Client: An arginine on one of the target's loops meets a loop, a strand and a helix of this 70-residue minibinder. The target is a DUF4399 domain-containing protein from Bacillaceae.

Target sequence: MTYKIVSFFIIFGTAGLMLYGHTANSHFISHLTENHSHRAVEAEEPVPELIIRLEETEGGYLLHEETEHFRFTRDEAVTPGGHGHLYVNGEREARVYAFPYALGELDPGTEITLVLADHEHRILTTGGYDISSNATIK

Starting binder: VSDSDYYVFPLRDKDGKVVGPMNFPADDPFARRFGEFLEELNRREGDDPRVLRLIIRLHRAFNRLEDALN

Predicted structure:
């Protein structure tokens, strides 16, 4: 009984995700080719600060953040605010608006990078350097 | 877009420990239903760590698609 219920949930959920991706397929490739071209903006004082940390759980790794002078949110009325560009081994993973963020299982040596971005998807900089933080899976 | 527009549930392990919030755009009926589906799966089968890891993998896949589409 349990295996059949779990199997239906997995099959239905997977099929739904595939259909969602299929209906948007023509624009997906275009977005991938454009992600290497990032705009930047110098942060206003007080300069945002960011530190990330990893926690190991039964579900795998959990990404925690601490920020100052910046709020993770989709609410464009909140300034300074926006999201994080999450990279796993240098590859763009997601826009992250809430923490902690579940990463799941990751191999030792995996590099996690989070970079602050504003609501217009511009990378926040200070003194010409990205406001970012790194962590490595041990 | 505001944070109140998200369907959110805390993914829990067999001991009730939160192993991550799961977030889905609440104003997208498909995304909301998918989030509700994963919450039900966590409630019924969340004692199995393999199910927990599957739910996380599906959430990450959803986020990658959302990032690519927006």
């Amino acid at each position: 009984m349990t295996y059949k219920i779990v199997s239906f949930f997995i099959i239905f959920g997977t099929a739904g995700l595939m259909l969602y991706g299929h209906t948007a397929n023509s624009h997906f490739i275009s977005h991938l080719t454009e992600n290497h071209s990032h705009r930047a903006v110098e942060a206003e004082e007080p300069v945002p600060e960011l530190i990330i940390r990893l926690e190991e759980t039964e579900g795998g790794y959990l990404l925690h953040e601490e920020t100052e002078h910046f709020r993770f949110t989709r609410d464009e009325a909140v300034t300074p605010g926006g999201h994080g560009h999450l990279y796993v081994n240098g590859e763009r993973e997601a826009r992250v608006y809430a923490f902690p963020y579940a990463l799941g299982e990751l191999d030792p040596g995996t590099e996690i990078t989070l970079v602050l971005a504003d609501h217009e998807h511009r990378i926040l900089t200070t003194g010409g350097y990205d406001i970012s933080s790194n962590a490595t899976i041990k | 877009v505001s944070d109140s527009d998200y369907y959110v549930f805390p993914l829990r392990d067999k001991d009730g420990k939160v192993v991550g919030p799961m977030n889905f755009p609440a104003d997208d009926p498909f995304a909301r239903r998918f989030g509700e589906f994963l919450e039900e799966l966590n409630r019924r089968e969340g004692d199995d760590p393999r199910v927990l890891r599957l739910i996380i993998r599906l959430h990450r896949a959803f986020n990658r698609l959302e990032d690519a589409l927006n």

How do they fit together?

Consultant: That arginine is target Arg74. The binder's second helix lies against target residues including Glu93, Tyr101 and Glu105, while its second strand reaches target Thr57. Every structure and binding outcome here is a computed prediction, not a measurement.

Client: Does the binder substitution Y6N sacrifice binding strength?

Consultant: No, predicted strength is preserved, and the starting design remains the reference, meaning the best so far. In the first strand, binder Tyr6 rests against target Arg74 and hydrogen-bonds to it. Asparagine gives up the packing but keeps a hydrogen bond in a shifted pose, suggesting that the ring is dispensable.

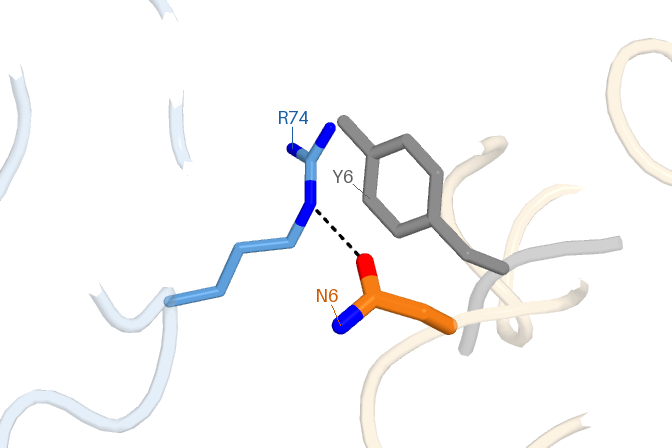
Y6N beside target Arg74, with the old side chain gray, the new one orange and target residues blue. Throughout, dashed lines are the polar contacts of just the one model drawn; a bond that most other predictions lack is treated as absent in the text.

Client: Is binding to the target worse or better with V19L?

Consultant: Better, as modelled, so this becomes the reference. Binder Val19, in the second strand, touches target Thr57; leucine reaches target Leu62 as well. The longer nonpolar side chain probably buries more surface, outweighing the contacts lost elsewhere.

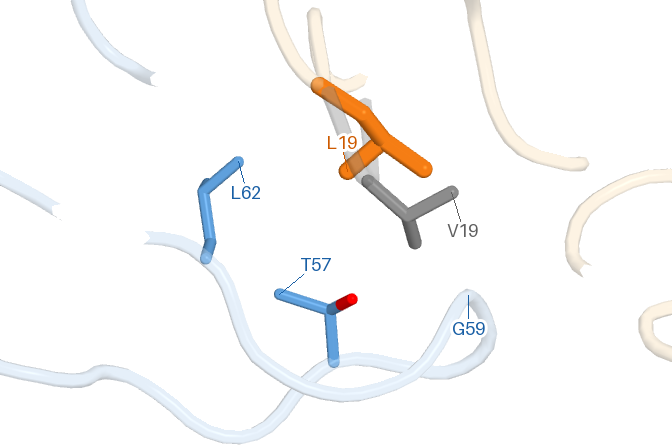
V19L with target Thr57, Gly59 and Leu62.

Client: Would R60M/F62D/D67N/L69F make the binder better?

Consultant: Probably not; the prediction looks far worse, with no reliable placement of the binder. These second-helix substitutions remove the charges that pair binder Arg60 with target Glu93 and binder Asp67 with target Arg92 and Arg95. They also put an acid where binder Phe62 meets target Leu17. Any of these might hurt, but none is isolated.

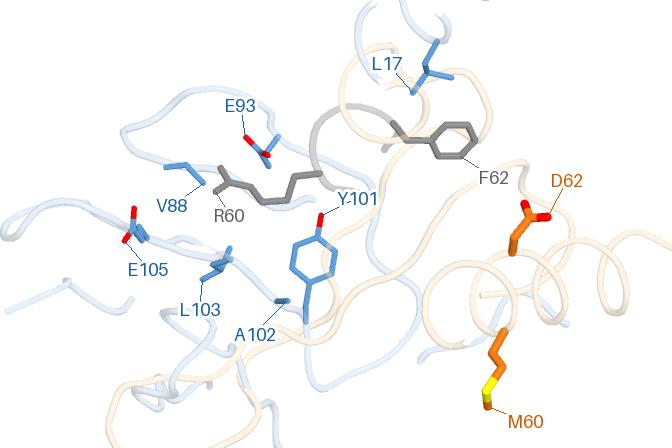
R60M/F62D laid onto the earlier pose, with target residues including Leu17, Glu93 and Leu103.

Client: Does the R53Q variant show enhanced affinity over the reference?

Consultant: No, computed affinity is comparable, so arginine stays. Binder Arg53, in the second helix, forms a salt bridge with target Glu105 and a hydrogen bond to the backbone of target Glu58. Glutamine instead bonds to the target backbone at Gly59 and Glu105, which may compensate for the missing charge.

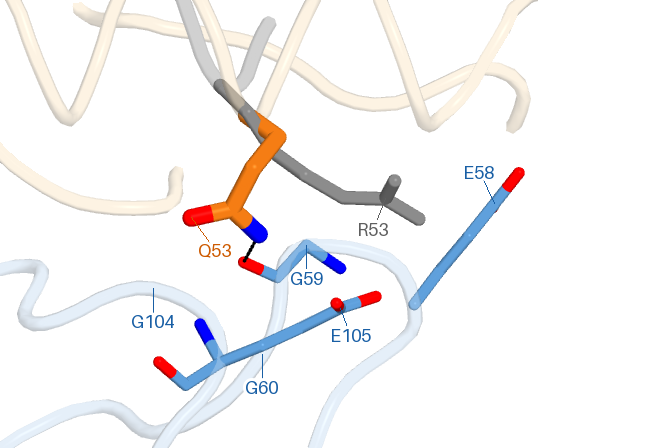
R53Q with target Glu58, Gly59, Gly104 and Glu105.

Client: Does V1D/G20K strengthen binding to the target?

Consultant: No, predicted binding gets far weaker, and no trustworthy pose emerges. In the reference, binder Val1 at the chain's tip grazes target Asp75, and binder Gly20 in the second strand grazes target Pro100. Aspartate might repel the nearby acid, or lysine might crowd a spot suited to glycine; this round cannot distinguish them.

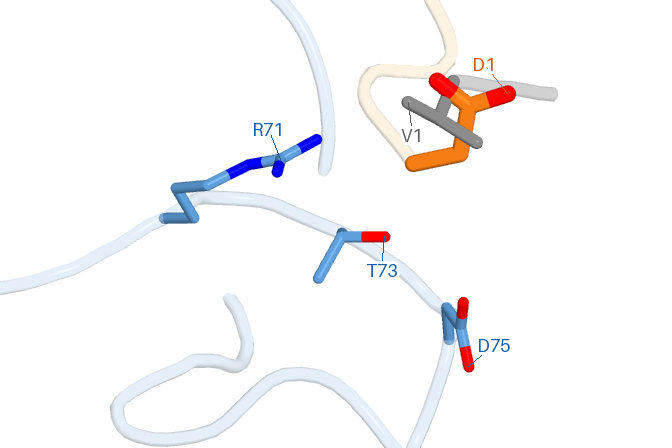
V1D with target Arg71, Thr73 and Asp75.

Client: Does L54Y sacrifice binding strength?

Consultant: No, modelled strength holds, and the reference stands. Binder Leu54, in the second helix, lies against target Ile10. Tyrosine keeps that contact and adds a hydrogen bond to target Thr14, perhaps gaining little because both polar groups must give up water to pair.

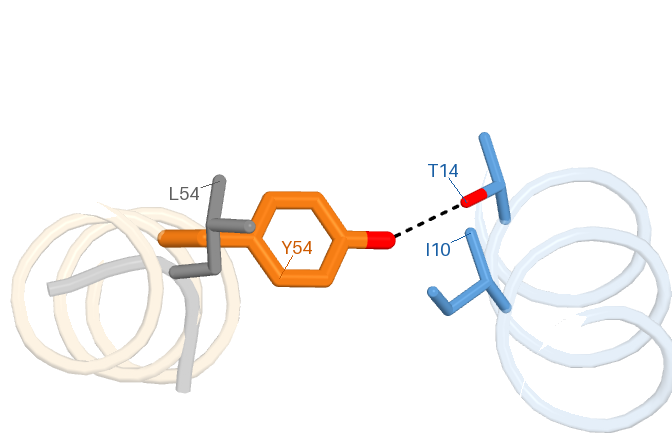
L54Y with target Ile10 and Thr14.

Client: Is binding worse or better with F30L?

Consultant: Neither; it is predicted to be about unchanged, so phenylalanine stays. Binder Phe30, in the first helix, has no persistent target contact in the reference. Leucine only brushes target Met18 in a shifted pose, so little seems to be at stake.

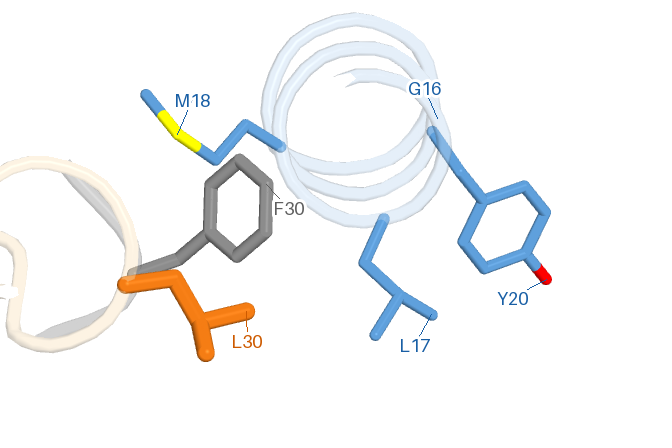
F30L with target Gly16, Leu17, Met18 and Tyr20.

Client: Would Y6F make the binder better?

Consultant: Probably not; it looks worse in the prediction and is dropped. Phenylalanine still leans on target Arg74 but lacks the hydroxyl that hydrogen-bonds to it. Since asparagine keeps such a bond and is tolerated, the bond appears to matter more than the ring.

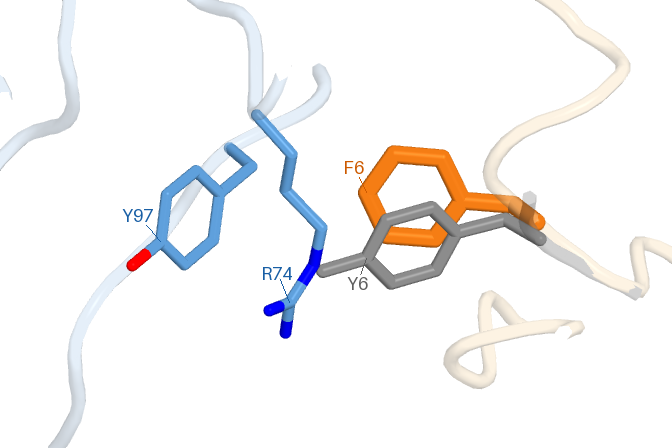
Y6F with target Arg74 and Tyr97, the old binder laid onto the new pose.

Client: Does the F34R variant show enhanced affinity over the reference?

Consultant: No, expected affinity is diminished. Neither side chain at this first-helix position holds a lasting target contact in this round, so the contacts do not explain the loss.

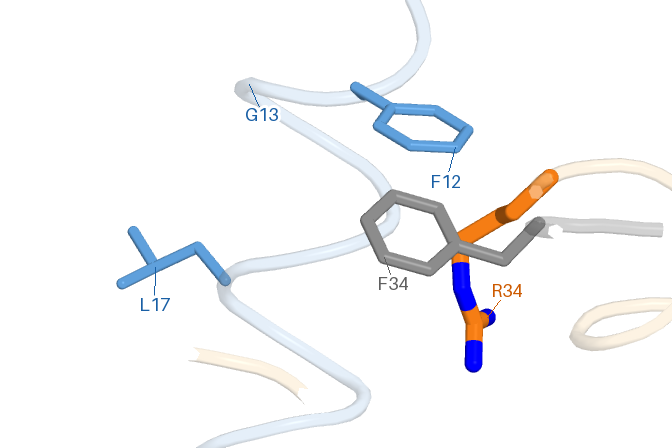
F34R with target Phe12, Gly13 and Leu17.

Client: Does N23E/F37L strengthen binding?

Consultant: Yes, predicted binding is far stronger, and both substitutions enter the reference. Neither old residue engages the target steadily just before the change. Now binder Glu23, in the second strand, forms a salt bridge with target Arg74, and binder Leu37, in the first helix, settles against target Phe9. Binder Phe34 also picks up target Gly13. Charge pairing and nonpolar packing could both contribute, so neither substitution gets sole credit.

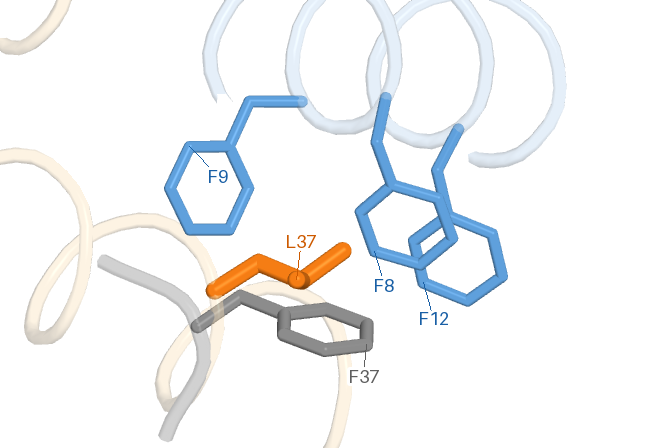
F37L with target Phe8, Phe9 and Phe12.

Client: Does L19F/F30M/F34V/I56Y sacrifice binding strength?

Consultant: Yes, a great deal of computed strength is lost, and the pose becomes uncertain. In the reference, binder Leu19 fits against target Thr57 and Leu62, and binder Ile56, in the second helix, against target Gly59, Ala102 and Leu103. Aromatic rings may be too bulky there, but both first-helix phenylalanines near target Leu17 change too, leaving the cause open.

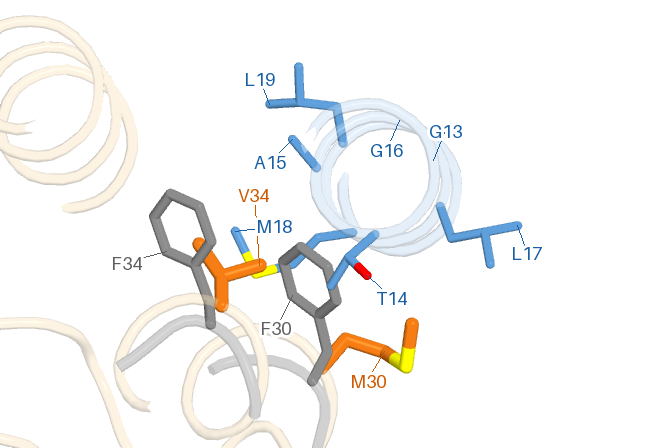
F30M/F34V with the target stretch from Gly13 to Leu19.

Client: Is binding worse or better with N63D?

Consultant: Neither; modelled binding is much the same, and the reference is unchanged. Binder Asn63, in the second helix, hydrogen-bonds to target Tyr101. Aspartate, similar in size and a good acceptor, keeps that bond and adds packing on the tyrosine, while a shift in pose trades contacts elsewhere.

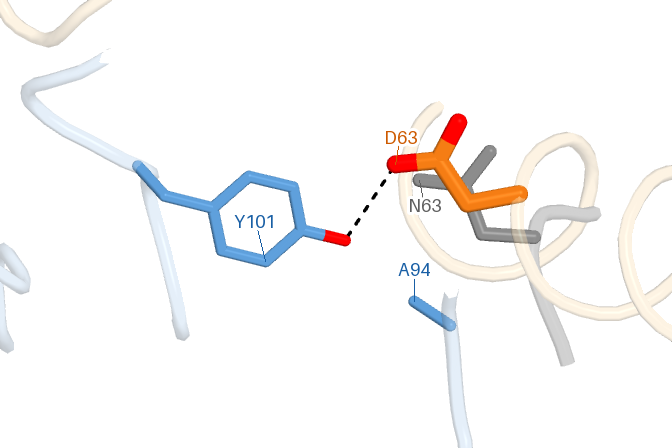
N63D with target Ala94 and Tyr101.

Client: Would P10L/E40Y/N63D/D67L make the binder better?

Consultant: Probably, yes; predicted binding improves, and all four pass into the reference. Binder Asp67's salt bridges with target Arg92 and Arg95 give way to leucine lying along target Arg92, Glu93 and Arg95 as the pose shifts. The carbon stems of those charged residues may suit a nonpolar partner. Binder Asp63 keeps the bond to target Tyr101, while binder positions 10, in the first strand, and 40, in the first helix, make no stable target contact before or after. The gain belongs to the set.

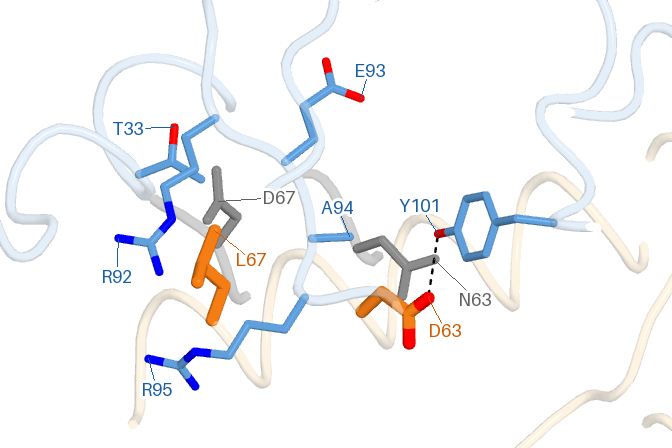
D67L/N63D with target Arg92, Glu93, Arg95 and Tyr101.

Client: Does the R53E variant show enhanced affinity over the reference?

Consultant: No, predicted affinity is diminished. Glutamate bonds to the backbone of target Glu105 in a shifted pose, but the salt bridge is replaced by two neighboring negative charges. Neutral glutamine is tolerated in the earlier round, so repulsion is a likelier cause than the lost bridge alone.

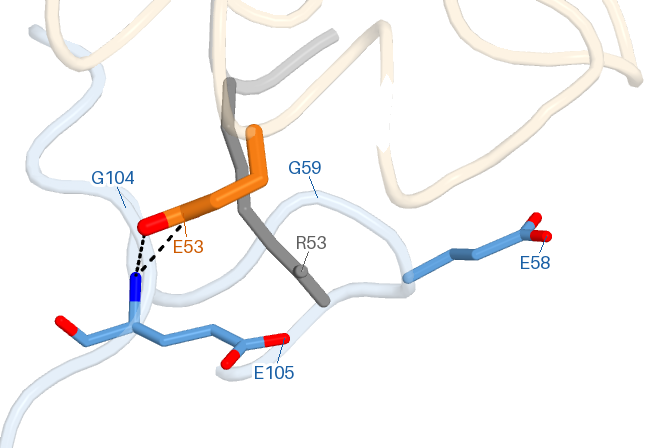
R53E with target Glu58, Gly59, Gly104 and Glu105.

Client: Does L19V strengthen binding?

Consultant: No, computed binding gets weaker, so leucine stays. Valine here keeps target Leu62 but loses target Thr57. In both backgrounds it reaches only one of the pair, suggesting that leucine's advantage is spanning them.

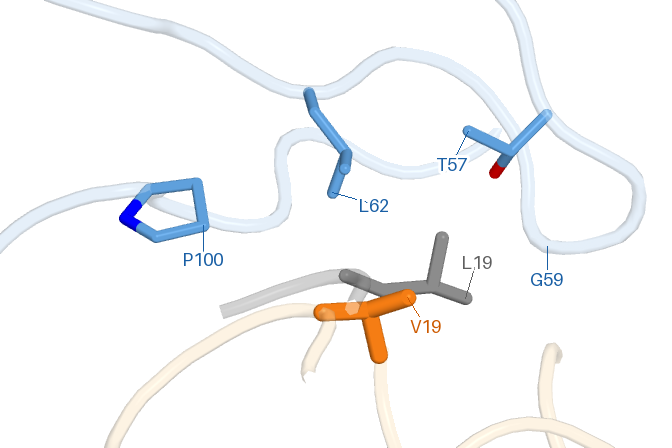
L19V with target Thr57, Gly59, Leu62 and Pro100.

Client: Does F30Y/A31G/P49A/L69Q sacrifice binding strength?

Consultant: Yes, predicted strength falls sharply, with no dependable pose. Of these binder residues, only Pro49, early in the second helix, steadily touches the target, at Glu58. Losing that proline or loosening the first helix with glycine might matter, but the contacts alone do not explain so large a drop.

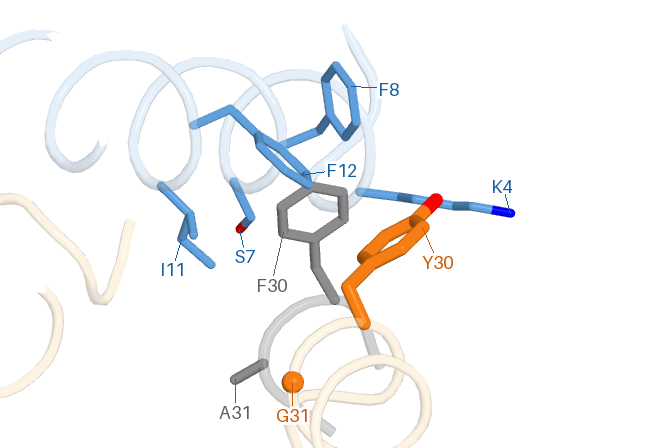
F30Y/A31G laid onto the earlier pose, with target residues including Phe8, Ile11 and Phe12.

Client: Is binding worse or better with L19E/A61E/D63N/L65F?

Consultant: Far worse, by prediction, and the binder cannot be placed with confidence. Glutamate at binder position 19 brings a charge to the spot against target Thr57 and Leu62, a plausible penalty. However, the second helix also changes, at the partner of target Tyr101 and at binder positions 61 and 65, which lack firm target contacts, so the blame is unresolved.

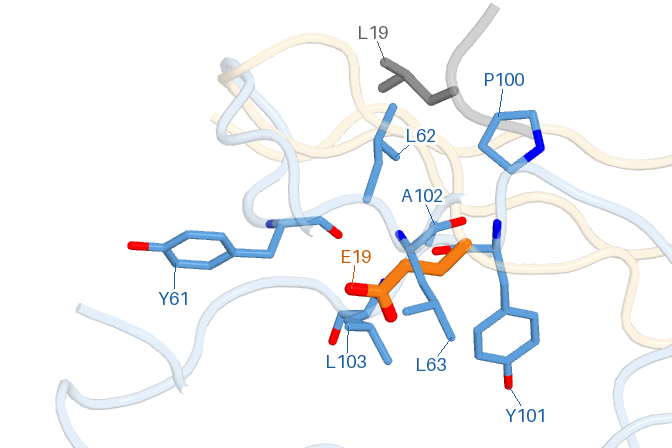
L19E laid onto the earlier pose, with target residues including Leu62, Pro100 and Ala102.

Client: Which design comes out best overall?

Consultant: The one carrying P10L/V19L/N23E/F37L/E40Y/N63D/D67L. It is predicted to bind far better than the start, with a confidently modelled interface.

Final binder: VSDSDYYVFLLRDKDGKVLGPMEFPADDPFARRFGELLEYLNRREGDDPRVLRLIIRLHRAFDRLELALN

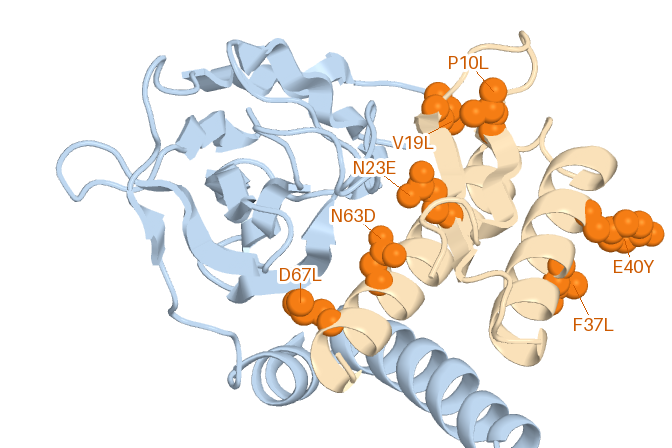
The whole final complex, target pale blue and binder pale orange, with side chains that differ from the start as orange spheres.

Client: What does this target want from a binder?

Consultant: On the binder's strands, the predictions favor leucine at position 19, spanning target Thr57 and Leu62, and a hydrogen-bonding side chain at position 6 for target Arg74. They also favor binder Glu23 pairing with that arginine, though its support is shared with binder Leu37, which is outside the final interface.

On the second helix, binder Arg53 pairs with target Glu105, with glutamine doing about as well. Binder Asp63 or Asn63 suits target Tyr101, and binder Leu67, supported only as part of a set, lies along target Arg92 and Arg95. The favored design also keeps binder Ile56 against target Gly59 and Ala102, and binder Arg60 and Arg64 paired with target Glu93, though none is varied alone.

The predictions disfavor binder Phe6, Val19, Arg34 and Glu53. More tentatively, from combined substitutions, they argue against a ring or an acid at binder position 19, extra bulk at position 56, and removing the positive charge at position 60.